# Tuning a nanobody against a DUF5622 protein

The target is a DUF5622 domain-containing protein from Desulfurococcaceae, possibly a single domain of it: MGLKHGKYVYVDRLDGSYVKVRVLNIRFHKKTEEKIDVTNPTRYIVTGTVVSKPPARAIVISIEALPEEVRNLVRSV

The starting binder is a 120-residue nanobody: DVQLVESGGGLVQAGGSLGLSCAASGTIFSFLDVGWYRQAPGKQREMVATSTTGGSTNYADSAKGRFTISRDNAKNTVYLQMNSLKPEDTAVYYCNYRLLVSGGYADDYWGQGTQVTVSS

Backbone model:
């Protein structure tokens, strides 16, 4: 199964670094009545990209907003 | 079109309590910074309370110790519990959701507002 509709975000590790993460089947700014379960760890692909400053206008989320399994993966890169 | 619906406003006596809620129909509530703002007639809209996705909260001096912001990500809802209300708390209260991007915030979303009136 290939990846379908997703967005890259930069997860703030709260130590001055950010990890690029792909969030599957999610659209910002799109209204939907369907519940999107962002607590499901399989919705996340944690990349190996770590930066000290995300690209301009990149979406930033706190590591605290992620499910525990995903937080552990983000910390380990 | 993200839609925000406030509820819980009304008339209350000074010293009383009132709980506001704001439900969003949207896909990523847990990724948004949220807040409550208010506007009294003839005044600028002012921040009352905010809550970041990281769990940090911030309160205006006028609200500190009396108001509590909370969020329920499973219900896509932000709450404002207001205790020890004073006539000067009379205002239209708005909820606000913001998407954080590098360099600031992207577009934000506002509710229609709910009137809170505190009688002496």
């Amino acid at each position: 199964m290939g990846l379908k509709h997703g967005k890259y975000v930069y997860v703030d590790r709260l130590d001055g670094s950010y990890v690029k993460v792909r969030v599957l089947n999610i659209r910002f700014h799109k209204k939907t009545e369907e519940k999107i379960d962002v607590t499901n760890p399989t919705r996340y692909i944690v990349t190996g990209t770590v930066v000290s400053k995300p690209p301009a206008r990149a979406i930033v989320i706190s590591i605290e907003a992620l499910p525990e399994e995903v937080r552990n993966l983000v910390r380990s890169v | 079109d993200v839609q925000l619906v406030e509820s819980g406003g009304g008339l209350v006596q000074a010293g009383g309590s009132l709980g506001l809620s704001c439900a969003a129909s949207g896909t990523i509530f847990s990724f948004l910074d949220v807040g409550w703002y208010r506007q009294a007639p003839g005044k600028q809209r002012e921040m009352v309370a905010t809550s970041t996705t990281g769990g940090s909260t911030n309160y205006a001096d006028s609200a500190k110790g009396r108001f509590t912001i909370s969020r329920d990500n499973a219900k896509n809802t932000v709450y404002l519990q207001m205790n020890s209300l004073k006539p000067e708390d009379t205002a239209v209260y708005y909820c606000n959701y913001r998407l954080l991007v590098s360099g600031g915030y992207a577009d934000d979303y506002w509710g229609q507002g709910t009137q809170v009136t505190v009688s002496s």

The site has two neighbouring parts. The binder's CDR3 runs along the target's loop and strand from P54 to V60, with L100 and S102 making backbone hydrogen bonds and L99 and V101 resting against I59. In CDR1, T27, I28 and F31 meet a greasy patch formed by the target's I26, F28, I36 and I61. Numbering is sequential along each chain, rather than by an antibody scheme.

All structures and binding effects here are computed, and would need experiments to confirm them. Each variant is compared with the parent sequence, the best design up to that point.

## T27S + L100P

If we introduce T27S + L100P, does predicted binding go down? Yes, it drops, and the variant has no reliable pose. In the parent, the binder's T27 touches the target's I36, and L100 hydrogen bonds through its backbone to the target's V60. Serine loses a methyl group and proline lacks a backbone NH, so either could contribute.

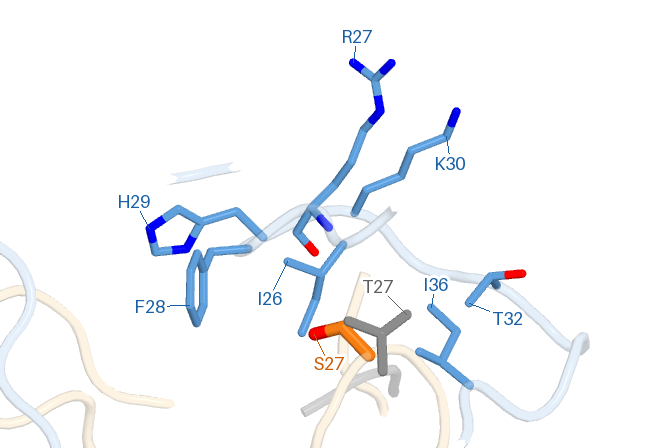
T27S overlaid on the parent's pose near the target's F28 and I36, with the old side chain gray, the new one orange and target residues blue. Each close-up shows one of several predicted models, with close polar atoms joined by dashes; the text counts only contacts that most of the models share.

## T27K + I28F

How does T27K + I28F bind compared with the parent? It is predicted to bind more weakly, with no trustworthy placement. The binder's T27 lies against the target's I36, and I28 against I26 and F28. A charge and a bulky ring may be awkward replacements on this nonpolar surface.

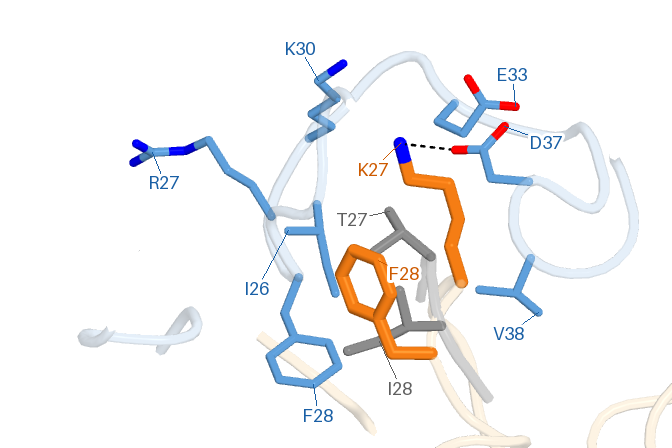
T27K + I28F beside the target's I26, F28 and V38.

## G54S + Y109L

How does G54S + Y109L affect the favourability of binding? The estimate hardly moves, so the parent stays. Before and after, binder position 54 only grazes the target's S62 and E64, and position 109 grazes H29. Elsewhere the binder's V2 gains contact with H29, while T27 and S102 lose packing on the target's I36 and A56.

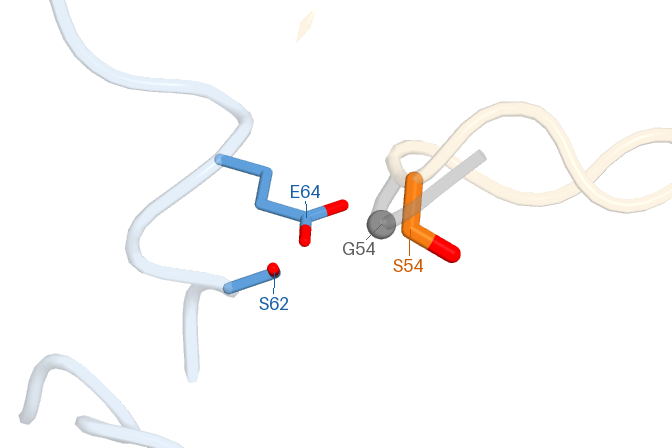
G54S next to the target's S62 and E64.

## V101R + S102F

Does predicted binding fall with V101R + S102F? No, it goes up, and this variant becomes the parent sequence.

The binder's R101 keeps valine's contacts with the target's R57, A58 and I59 and adds a hydrogen bond to the R57 backbone. F102 gives up serine's hydrogen bond to the target's P54 but packs against Y18, K53, P54 and V60, keeping its backbone bonds to R57 and A58. The binder's Y105 also reaches R57, while L100 loses its packing on V60. The new hydrogen bond and the extra buried surface could both help.

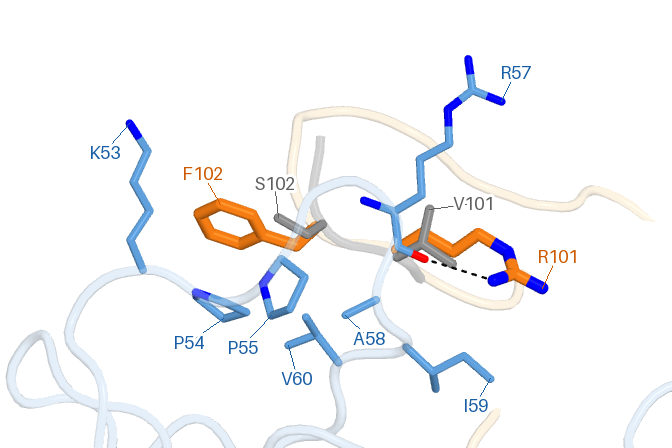
V101R + S102F along the target's P54, R57, A58, I59 and V60.

## S30M + F102D + Y105Q

How well does S30M + F102D + Y105Q bind next to the parent? Far more weakly, by prediction, and without a dependable pose. The binder's S30 is peripheral, but F102D swaps a ring nestled against the target's Y18, P54 and V60 for a charge, which is probably costly to bury. Y105Q also removes the ring lying on the target's R57.

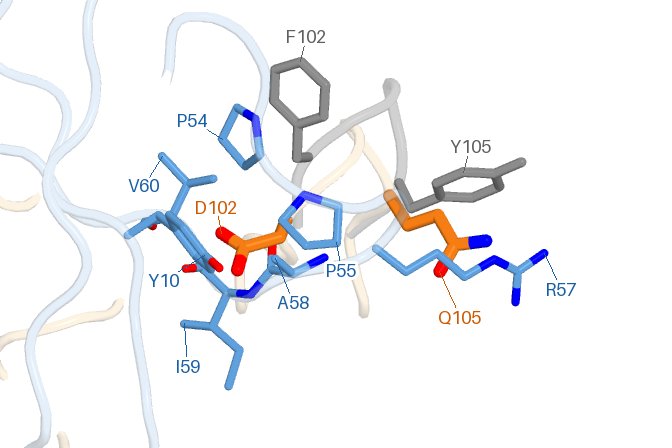
F102D + Y105Q overlaid on the parent's pose near the target's P54, R57 and V60.

## I28M + F102L

What does I28M + F102L do to the favourability of binding? The computed value falls steeply, and the pose becomes uncertain. The binder's I28 sits against the target's I26 and F28, and F102 against Y18, P54 and V60. Both replacements remain hydrophobic, so shape may matter at one or both positions.

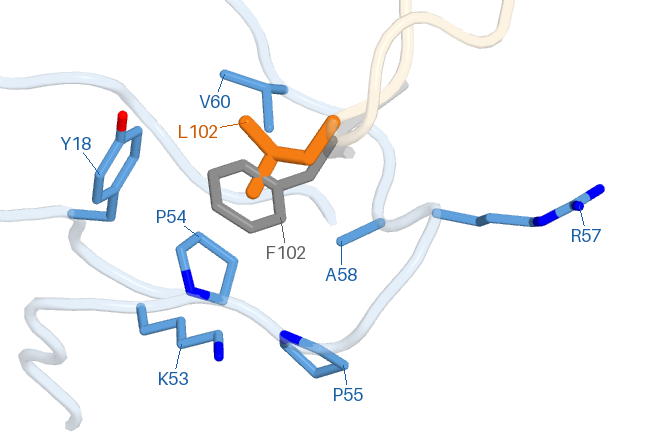
F102L among the target's Y18, P54 and V60.

## R101K + F102I

With R101K + F102I, does predicted binding go down? Yes, sharply, and no convincing complex emerges. Lysine keeps the charge of the binder's R101 but may not reproduce its hydrogen bond to the target's R57 backbone. Isoleucine reshapes the neighbouring contact at the same time, so the loss cannot be assigned to either.

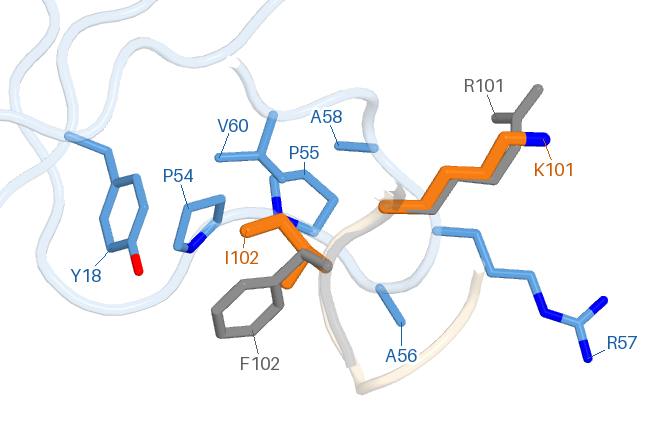
R101K + F102I beside the target's Y18, P54, R57 and V60.

## R101W + F102L

How does R101W + F102L compare with the parent? It is expected to bind much more weakly, and its placement is unreliable. Tryptophan puts a rigid ring where the binder's flexible R101 follows the target's R57 to I59, while leucine replaces the ring facing Y18. Either could spoil the fit.

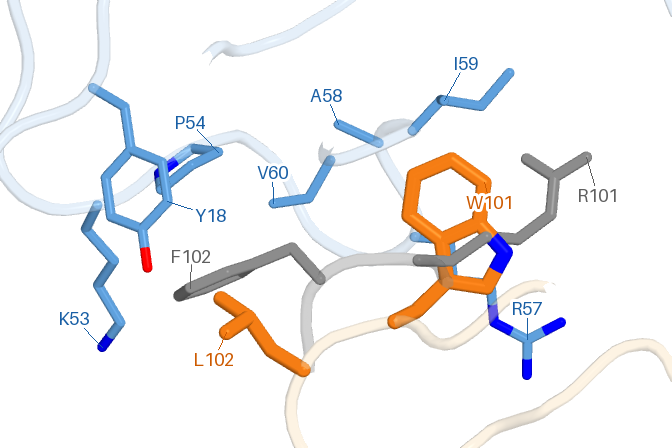
R101W + F102L overlaid on the parent's pose at the target's Y18, R57 and I59.

## F102L + Y109W

Is binding more or less favourable with F102L + Y109W? Much less, the prediction says, again with no settled pose. The binder's Y109 only brushes the target's H29, so suspicion falls on the well-packed position 102. Leucine there has now accompanied three large losses, though always with another mutation.

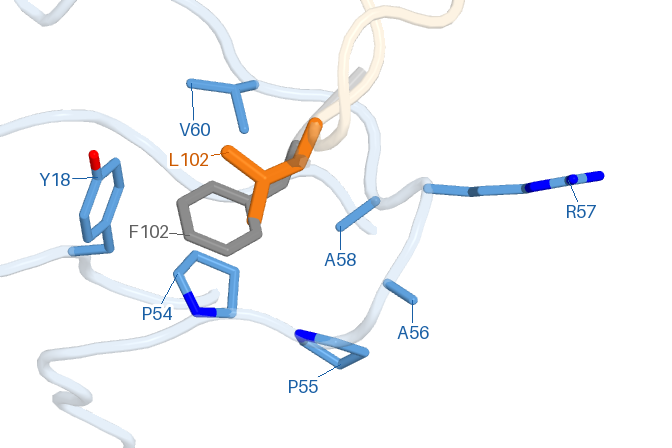
F102L near the target's Y18, P54, A58 and V60.

## R101D + F102W

If we make R101D + F102W, does modelled binding drop? Yes, a long way, leaving no credible pose. Aspartate might seem a natural partner for the target's R57, but the binder's R101 bonds to that residue's backbone carbonyl, which needs a donor that aspartate lacks. Tryptophan may also be too large for the space at binder position 102.

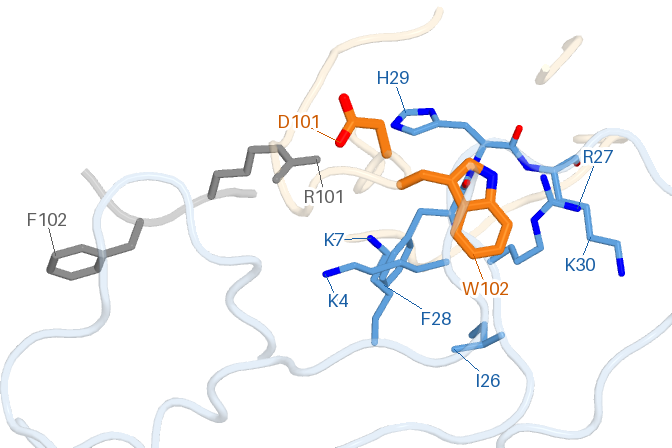
R101D + F102W overlaid on the parent's pose, with the target's K4, K7 and I26 to K30 drawn.

## L100I + R101G

How does L100I + R101G bind relative to the parent? Predicted binding is far weaker, and the nanobody has no clear position. Glycine removes the entire side chain covering the target's R57 to I59 and may loosen CDR3. Isoleucine adds a branch beside the binder backbone that bonds to the target's V60.

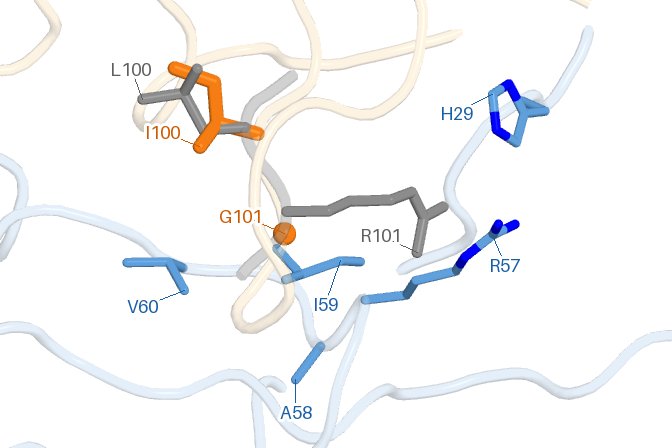
L100I + R101G overlaid on the parent's pose along the target's R57 to V60.

## T27I + I28N

How does T27I + I28N change the favourability of binding? The estimate goes down heavily, with no firm pose. In this parent, the binder's T27 touches the target's I36 and hydrogen bonds to the R27 backbone, which isoleucine's side chain cannot do. Asparagine would place a polar group against the target's I26 and F28, probably a poor match.

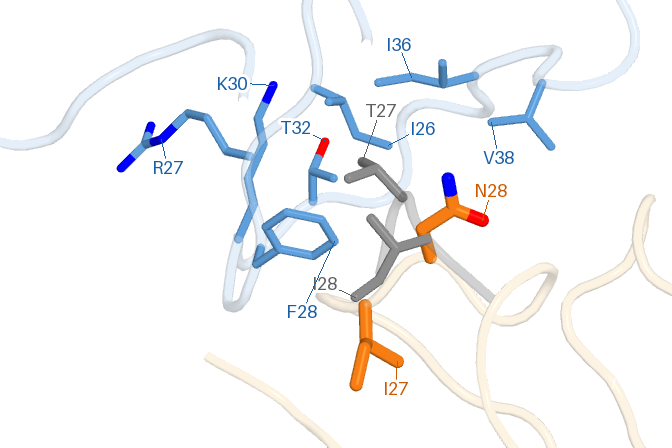
T27I + I28N overlaid on the parent's pose near the target's I26, R27, F28 and I36.

## Y105F

Does predicted binding go down with Y105F? No, it holds about steady, and the parent stays. Either ring packs against the target's R57, suggesting that the hydroxyl adds little. In CDR1, the binder's F31 gains contact with the target's I26 while I28 loses F28.

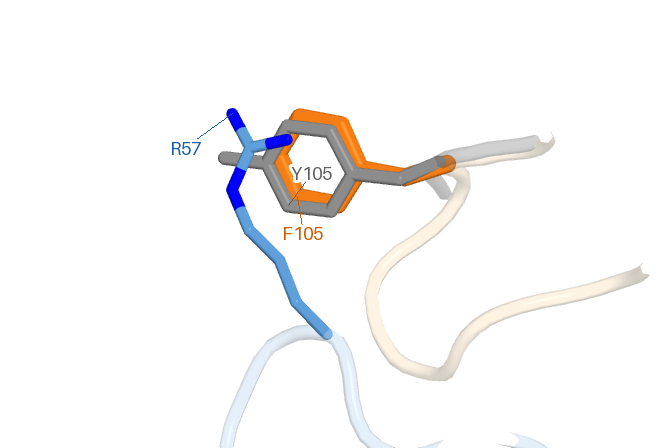
Y105F against the target's R57.

## F31W

How does the F31W variant bind compared with the parent? It is predicted to bind more tightly, and becomes the new parent sequence.

The binder's F31 contacts the target's V23, F28, Y44 and I61. Tryptophan keeps V23, F28 and I61 and reaches V9, though packing on Y44 drops away. This lone mutation earns the credit, plausibly because the larger ring fills the hydrophobic pocket better.

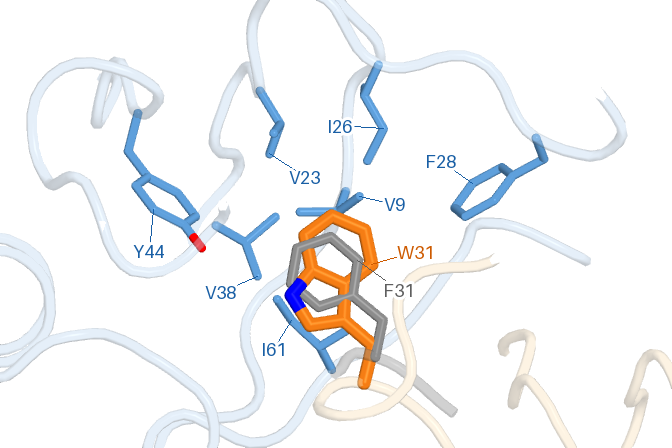
F31W among the target's V9, V23, F28, Y44 and I61.

## I28L + R101Y + Y105R

What happens to the favourability of binding with I28L + R101Y + Y105R? It falls a long way in the prediction. The binder's L28 keeps the target's F28 but loses I26 and V38. Y101 still covers the target's R57 to I59, yet lacks arginine's hydrogen bond. R105 brings a positive charge close to R57, which likely repels it, and the binder's F102 loses its backbone bond to that same residue.

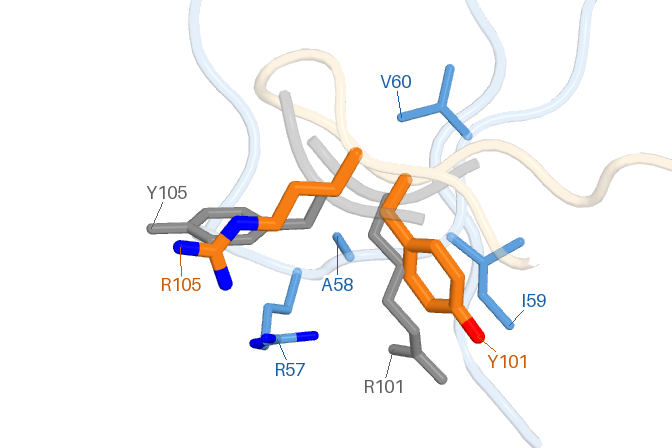
R101Y + Y105R beside the target's R57, A58 and I59.

## R101P

If we introduce R101P, does predicted binding go down? Yes, severely, and no reliable pose remains. Proline removes the binder side chain that hydrogen bonds to the target's R57. It also constrains the backbone between positions 100 and 102, which may disrupt their pairing with the target.

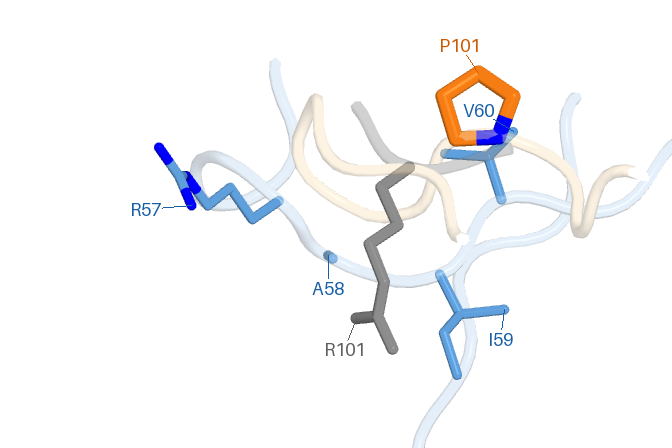
R101P overlaid on the parent's pose along the target's R57 to V60.

## T53S + L100N

How does T53S + L100N measure up to the parent? Modelled binding is tighter, so both mutations join the parent sequence. The binder's N100 keeps leucine's backbone hydrogen bond to the target's V60. S53 in CDR2 skims the target's S62 and A65 as threonine does, and now E64 too. These small differences don't explain the gain.

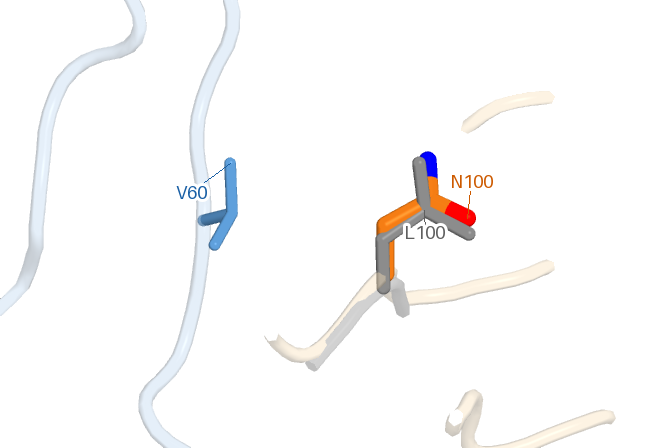
L100N beside the target's V60.

## G26S + F102I + Y105F

How is the favourability of binding affected by G26S + F102I + Y105F? It is predicted to go up, and all three mutations carry forward.

The binder's I102 retains the target's Y18, P54 and V60 and both backbone bonds, trading K53 for packing on P55, A56 and A58. F105 stays on the target's R57, and position 26 has no steady contact before or after. In CDR1, T27 gains packing and a backbone-directed hydrogen bond at the target's I36, and W31 gains a hydrogen bond to Y44.

No mutation is isolated here. Still, F102I fared badly alongside R101K in an earlier parent, so its effect may depend on keeping R101 or on the other changes since.

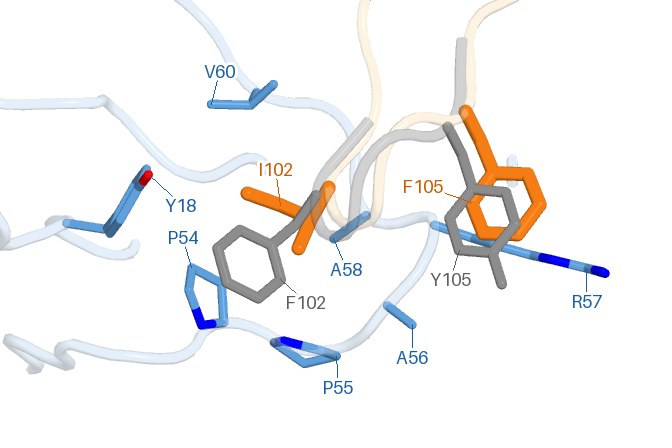
F102I + Y105F against the target's Y18, P54 to A58, and V60.

## What this target wants

The best design overall carries G26S + F31W + T53S + L100N + V101R + S102I + Y105F, and is predicted to bind far better than the start, with a confidently modelled interface: DVQLVESGGGLVQAGGSLGLSCAASSTIFSWLDVGWYRQAPGKQREMVATSTSGGSTNYADSAKGRFTISRDNAKNTVYLQMNSLKPEDTAVYYCNYRLNRIGGFADDYWGQGTQVTVSS

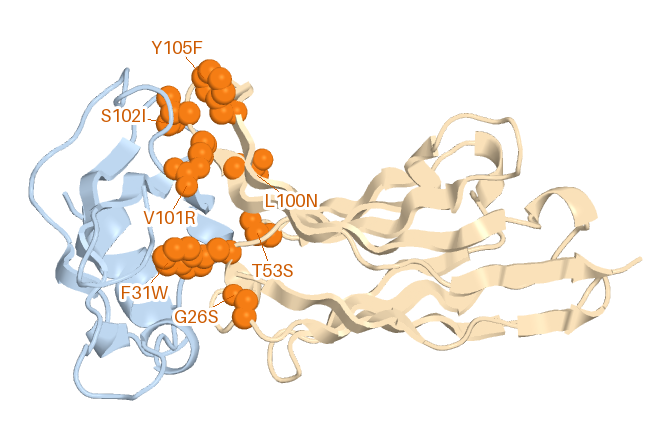
The whole final complex, with the target pale blue, the binder pale orange and side chains that differ from the start as orange spheres.

The predictions favour a CDR3 that pairs its backbone with the target's R57, A58 and V60, with the binder's L99 resting on I59. Binder position 100 works through its backbone and accepts asparagine. Position 101 favours arginine, which packs along the target and donates a hydrogen bond. Position 102 suits phenylalanine or, in the final context, isoleucine against the target's Y18, P54 and V60. Position 105 takes a neutral aromatic ring against the target's R57.

In CDR1, the predictions favour tryptophan at 31, in the pocket lined by the target's V9, V23, Y44 and I61. They also favour keeping threonine at 27 beside the target's I36, and isoleucine at 28 on the adjoining nonpolar surface.

The changes to avoid, according to the predictions, are proline at binder positions 100 or 101, replacing R101, aspartate, leucine or tryptophan at 102, and a positive charge at 105. Apart from R101P, these warnings come from combined mutations, so each is tentative.